Student: The target is a phage tail protein, possibly one domain of it, and the binder is an antibody Fv with a VH and a VL chain, each numbered sequentially from its first residue.
Target: MATIYVYNKNNLFVGRKDNINLEAYELADNESINKPQTVYEYDDSYHLTGLAKIKPGTVIANATPTVPPDGLNEPTYDPANNTWHGISNDEYRKLYNVPASEPDGSAKLINALTQQVFQLTQKVNQLEKSDKND
Starting binder: VH: EVQLVESGGGLVQPGRSLRLSCAASGFSFVITEMHWARQVPGKGLEWVSGIKPVGDGKEYADSVKGRFAMSRDNAKNSLYLEMNSLRTEDTALYYCAKVQLSSDDDDDLAMDVWGQGTTVTVSS VL: DIQMTQSPSSLSASVGDRVTITCRASQSIDDWLSWYQQKPGKAPKLLINSASDLASGVPPWFSGSGSGTDFTLTISSLQPEDFATYYCQQNLIKLLTFGQGTKVEIK
Everything discussed here, structures and binding effects alike, is computed; nothing has been measured.

Student: The first candidate is VH Ile31→Tyr/Pro53→Leu/Lys98→Thr. In the starting design, Ile31 in CDR-H1 lies against the target's Tyr40, Leu48, Gly50, Leu51 and Pro68. Pro53 in CDR-H2 touches the target's Leu51, and Lys98 in CDR-H3 forms a salt bridge with the target's Asp70. Is binding predicted to suffer?

Tutor: Yes, it is predicted to be badly impaired, so the starting design remains the working design. The model gives no reliable placement for the new side chains. One likely factor is charge: threonine is neutral and cannot keep the salt bridge to Asp70. The three edits came together, though, so the blame can't be divided.

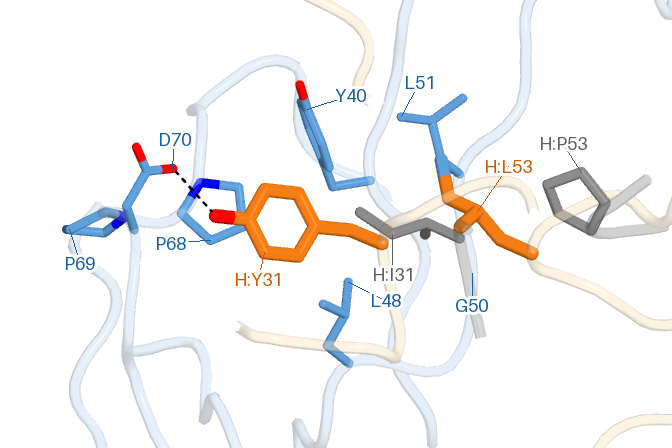
VH Ile31→Tyr and Pro53→Leu, with the old side chains in gray, the new ones in orange and the target's Tyr40, Leu48, Gly50, Leu51, Pro68, Pro69 and Asp70 in blue. Here and below, any dashes link polar atoms that lie close in one sampled model; the text follows the consensus of the predictions, so the two can differ.

Student: Next is VH Gly26→Arg/Ser28→Pro/Asp106→Tyr. Gly26 in CDR-H1 uses its backbone to hydrogen-bond with the target's Gly71, Leu72 and Asn73. Ser28, close by, only grazes the target's Leu48, Pro68, Leu72 and Pro75. Asp106 in CDR-H3 hydrogen-bonds to the target's Thr38 and pairs with its Lys53. Is this an upgrade over the working design?

Tutor: No, it is a predicted downgrade, a plain one, and it is set aside. The new contacts can't be read with confidence. Tyrosine has no negative charge to offer Lys53, which may contribute, but a large side chain at 26 or the proline at 28 could matter as much.

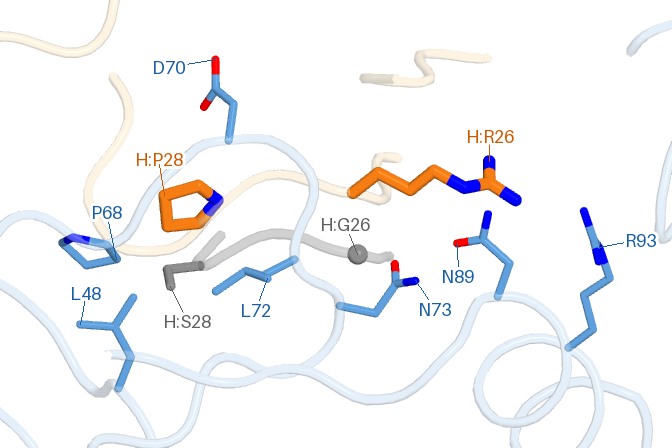
VH Gly26→Arg and Ser28→Pro, shown with the target's Leu48, Pro68, Asp70, Leu72, Asn73, Asn89 and Arg93.

Student: Now a single edit, VH Ser28→Ala, at the CDR-H1 serine that had only those light touches. In terms of predicted binding, is it an improvement or a regression?

Tutor: An improvement, and a plain one, so Ala28 is carried forward. The alanine now rests against the target's Pro68. Losing a polar hydroxyl next to nonpolar residues probably suits this spot. Contacts also shift farther away: VH Leu93 meets the target's Asn111 and VL Glu105 pairs with its Lys123, while VH Gln3, Pro41 and Asn77 each lose a contact.

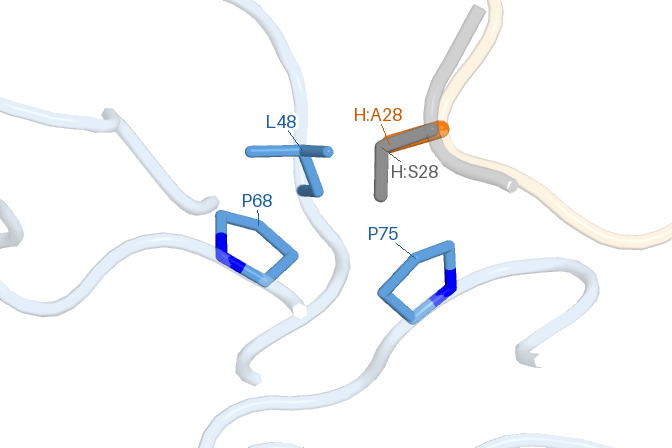
VH Ser28→Ala beside the target's Leu48, Pro68 and Pro75.

Student: The following candidate is VH Ile31→Asn/Asp105→Leu. Ile31 still sits among the target's Tyr40, Leu48, Gly50, Leu51 and Pro68, while Asp105 in CDR-H3 has no steady target contact. Would this variant be preferred for engaging the target?

Tutor: No, the working design is predicted to bind far better, and it stays. The variant's own contacts are too uncertain to interpret. Asparagine is polar, so it is probably a poor match for that largely nonpolar pocket, though the leucine at 105 may also play a part.

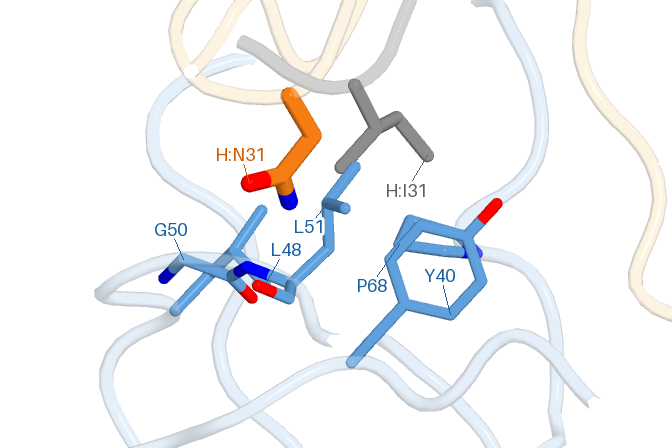
VH Ile31→Asn, shown with the target's Tyr40, Leu48, Gly50, Leu51 and Pro68.

Student: What about VH Phe27→Trp alone? Phe27 is in CDR-H1, and its backbone hydrogen-bonds with the backbone of the target's Leu72. Can the variant out-bind the working design?

Tutor: No, it is predicted to fall far short, and Phe27 stays. Trp27 lies against the target's Asp70, and the backbone bond to Leu72 is gone. Ala28 picks up the target's Pro75, which evidently doesn't make up for it. The likely reason is size: the bulkier ring may not fit without disturbing the backbone. With only one edit, the loss belongs to this residue.

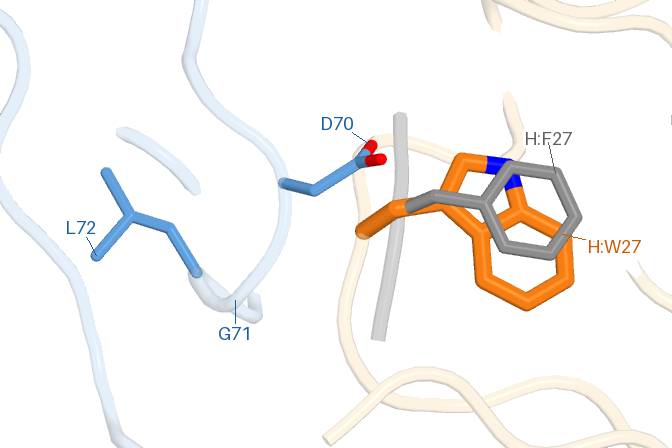
VH Phe27→Trp near the target's Asp70, Gly71 and Leu72.

Student: Then comes VH Val54→Trp/Asp104→Trp. Val54 in CDR-H2 touches the target's Leu51, and Asp104 in CDR-H3 just reaches its Lys35. Does the pair impair predicted binding?

Tutor: Yes, severely, so neither edit is kept. There is no dependable view of where the tryptophans go. Both are much larger than what they replace, and crowding is a reasonable guess, but the candidate can't show which one does the harm.

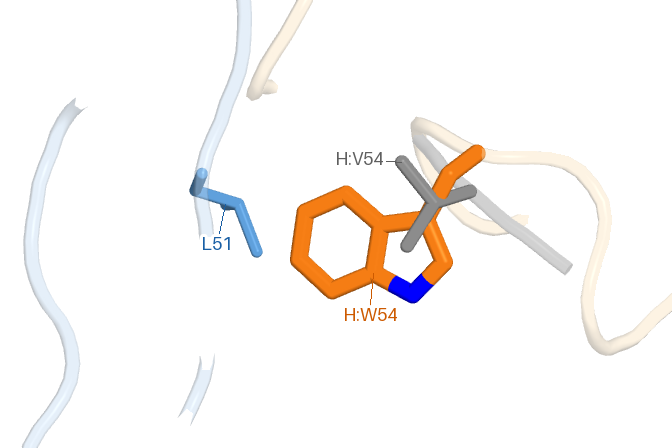
VH Val54→Trp, laid onto the earlier design's pose, with the target's Leu51.

Student: VH Ser102→Thr is a gentler edit. Ser102 in CDR-H3 makes only slight contact with the target's Tyr40. Is it an upgrade?

Tutor: No, it is a predicted sideways move, and the working design keeps Ser102. Thr102 has the same slight contact with Tyr40. The added methyl group apparently finds nothing new to touch.

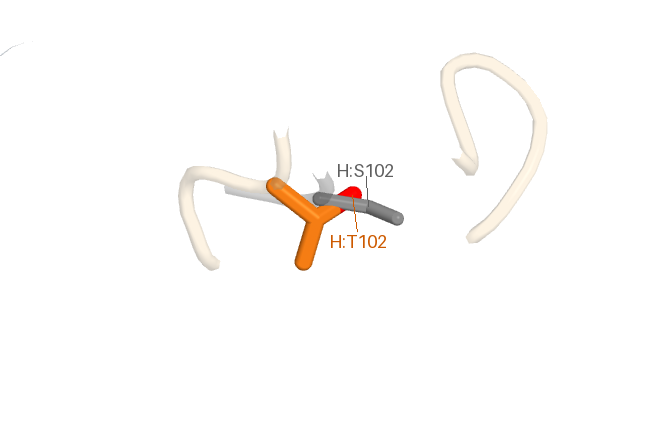
VH Ser102→Thr, with no target residue close enough to be drawn.

Student: The next candidate spans both chains: VH Ile31→Val/Asp104→Glu with VL Trp32→Tyr. Ile31 has the same five neighbors as before, Asp104 just reaches the target's Lys35, and Trp32 in CDR-L1 has no steady target contact. Improvement or regression?

Tutor: A predicted improvement, again a plain one, and all three edits are carried forward. Val31 keeps the target's Tyr40, Leu48, Gly50 and Leu51 but not Pro68. Glu104 grazes Pro36, and VL Tyr32 grazes Lys35. In CDR-H3, the backbones of Ser102 and Ser103 gain hydrogen bonds to Tyr40 and Thr38, and Ser103 also meets Pro65. Gly26 loses its bond with Leu72, and Val30 its contact with Thr49. Valine is still nonpolar, which probably lets it serve at 31, but no single edit can claim the gain.

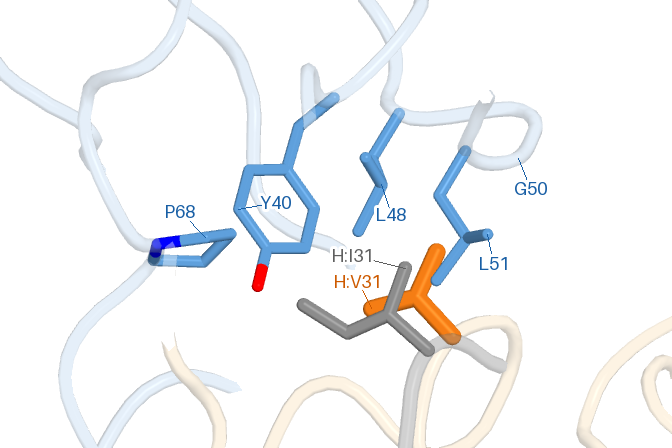
VH Ile31→Val among the target's Tyr40, Leu48, Gly50, Leu51 and Pro68.

Student: Now VH Asp108→Tyr, at a CDR-H3 position with no steady target contact. Would it be preferred over the working design?

Tutor: Neither is predicted to bind better, so Asp108 stays. Tyr108 has no steady contact either, which fits the lack of effect.

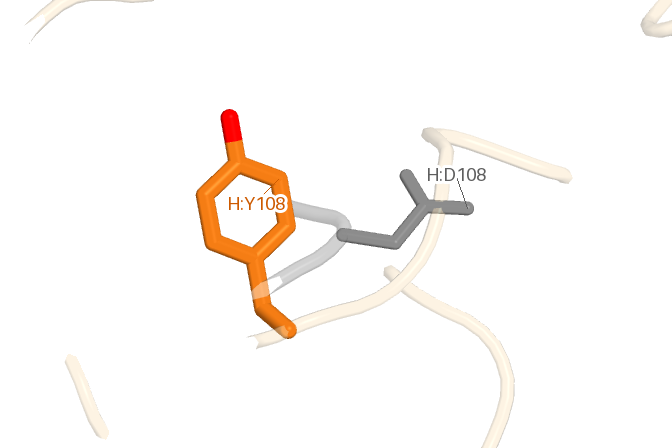
VH Asp108→Tyr, with no target residue close enough to be drawn.

Student: Next, VH Ser102→Trp/Asp107→Arg with VL Tyr32→Phe. The backbone of Ser102 hydrogen-bonds to the target's Tyr40, Asp107 in CDR-H3 forms a salt bridge with its Arg16, and VL Tyr32 grazes its Lys35. Can this variant out-bind the working design?

Tutor: It is predicted only to tie, and none of it is adopted. Trp102 and VL Phe32 have no steady contact, and Ser103 loses its contacts with Thr38 and Pro65. Arg107 sits near the like-charged Arg16 but pairs with the target's Asp18, while Val30 regains Thr49. Exchanging one salt bridge for another may help explain the balance.

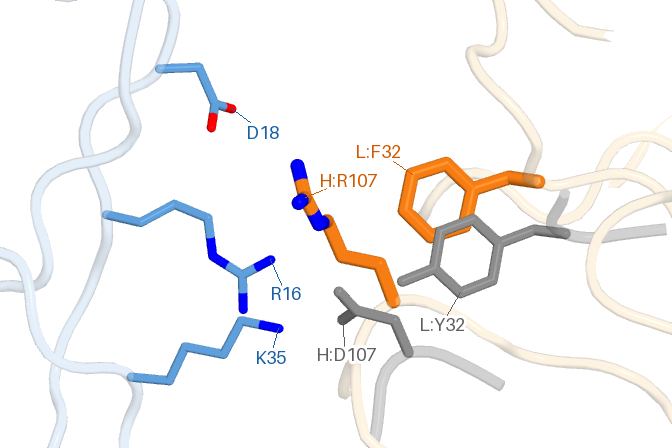
VH Asp107→Arg and VL Tyr32→Phe, shown with the target's Arg16, Asp18 and Lys35.

Student: The next candidate is VH Lys98→Asp/Leu101→Phe/Asp112→Thr, all in CDR-H3. Lys98 pairs with the target's Asp70, Leu101 lies against its Tyr40, Val67 and Pro68, and Asp112 sits uncomfortably close to the like-charged Asp70. Is predicted binding impaired?

Tutor: Yes, by a large margin, so the working design is unchanged. The new contacts can't be resolved. Putting a negative charge at 98, facing the negative Asp70, is a likely problem. Any benefit from removing the charge at 112 can't be seen in this mixture.

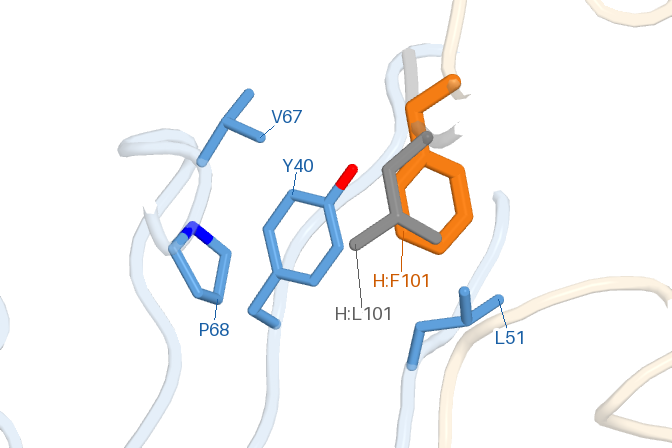
VH Leu101→Phe near the target's Tyr40, Leu51, Val67 and Pro68.

Student: Then VH Gly26→Asp/Phe27→Ser/Glu104→Gly. The backbone of Gly26 bonds with the target's Gly71, Asn73 and Asn89, that of Phe27 with its Leu72, and Glu104 grazes its Pro36. Is this an upgrade?

Tutor: No, it is a predicted downgrade, and a large one; all three edits are dropped. The model doesn't settle on a trustworthy arrangement. Serine lacks phenylalanine's large aromatic ring, which may leave the loop less well supported, but the other two edits could share the blame.

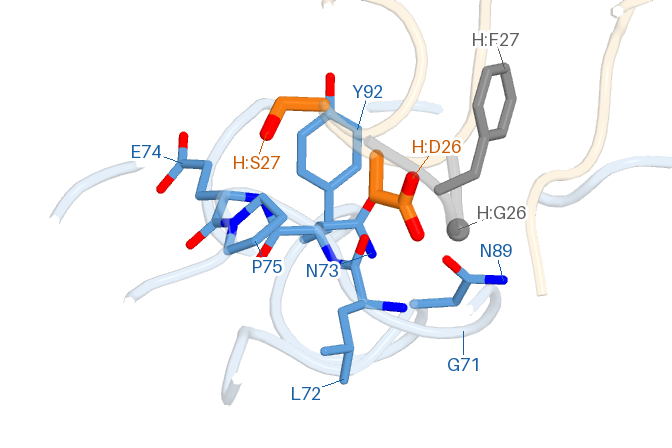
VH Gly26→Asp and Phe27→Ser, laid onto the earlier design's pose, with the target's Gly71, Leu72, Asn73, Glu74, Pro75, Asn89 and Tyr92.

Student: What of VH Val30→Ile/Glu33→Tyr, both in CDR-H1? Val30 touches the target's Leu48, and Glu33 has no steady target contact. Improvement or regression?

Tutor: A predicted improvement, a plain one, and both edits join the working design. Ile30 reaches Thr49 as well as Leu48, plausibly because it is slightly larger and still nonpolar. Tyr33 has no steady contact, so its share is unexplained. VH Thr119 loses the target's Ile110.

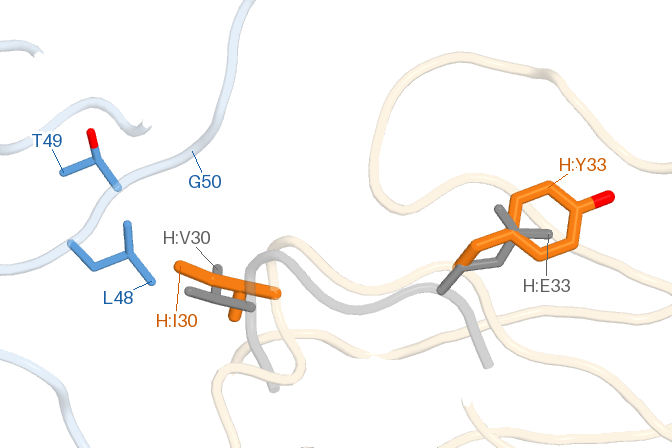
VH Val30→Ile and Glu33→Tyr, shown with the target's Leu48, Thr49 and Gly50.

Student: And VH Ser102→Thr/Asp106→Pro/Asp108→Tyr? The backbone of Ser102 bonds to the target's Tyr40, while Asp106 and Asp108 now have no steady target contact. Would this one be preferred?

Tutor: No; the two are predicted to perform on par, and the working design stands. Thr102 keeps the backbone bond, Pro106 grazes Thr38, and Tyr108 lies against Arg16. Glu104 and Asp107 gain contacts with Thr38 and Lys53, but Val5 loses Ser101, VL Glu105 loses Lys123, and Ala28 trades Pro68 for Pro75. Gains and losses seem to offset each other.

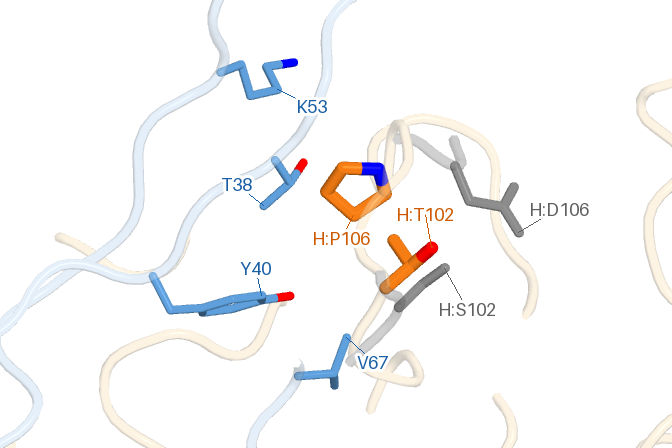
VH Ser102→Thr and Asp106→Pro, shown with the target's Thr38, Tyr40, Lys53 and Val67.

Student: So which design comes out best overall?

Tutor: The working design with VH Ser28→Ala, Val30→Ile, Ile31→Val, Asp104→Glu and Glu33→Tyr, plus VL Trp32→Tyr. It is predicted to bind far better than the starting design, with moderate confidence in its modelled interface.
Final binder: VH: EVQLVESGGGLVQPGRSLRLSCAASGFAFIVTYMHWARQVPGKGLEWVSGIKPVGDGKEYADSVKGRFAMSRDNAKNSLYLEMNSLRTEDTALYYCAKVQLSSEDDDDLAMDVWGQGTTVTVSS VL: DIQMTQSPSSLSASVGDRVTITCRASQSIDDYLSWYQQKPGKAPKLLINSASDLASGVPPWFSGSGSGTDFTLTISSLQPEDFATYYCQQNLIKLLTFGQGTKVEIK

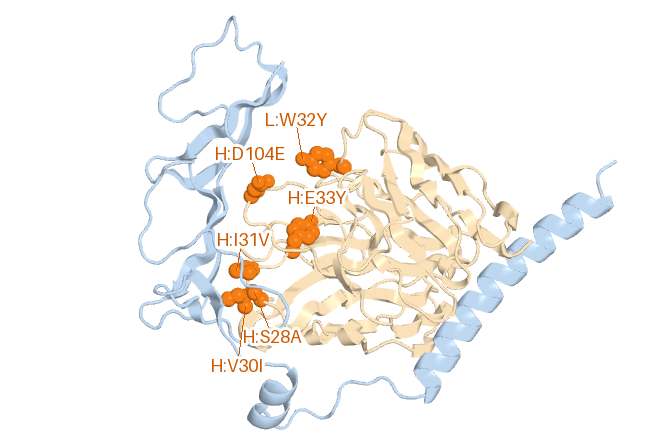
The whole final complex, with the target in pale blue, the binder in pale orange and the side chains that differ from the start as orange spheres.

Student: What does this target want from a binder?

Tutor: The predictions favor a CDR-H1 that is nonpolar and closely fitted. Position 31 faces the target's Tyr40, Leu48, Gly50 and Leu51 and does well with isoleucine or valine; candidates with tyrosine or asparagine there fare far worse, though always alongside other edits. Isoleucine at 30 and alanine at 28 are favored, and only the alanine was tested alone. Phe27 is best kept: tryptophan alone is strongly disfavored, and serine appears only in a poor combination. Gly26 looks worth keeping too, since both candidates that replace it do worse, again in company.

In CDR-H3, the favored choice at 98 is a positive side chain facing the target's Asp70, and at 101 a leucine against Tyr40, Val67 and Pro68. Support for both comes only from combined edits. Positions 102 and 108 look tolerant, and 107 may be, since arginine there came within a tie. In CDR-H2, caution about enlarging Val54 is reasonable but unproven. What to avoid, then, is extra bulk at 27, polar groups in the pocket around 31, and loss of the positive charge at 98.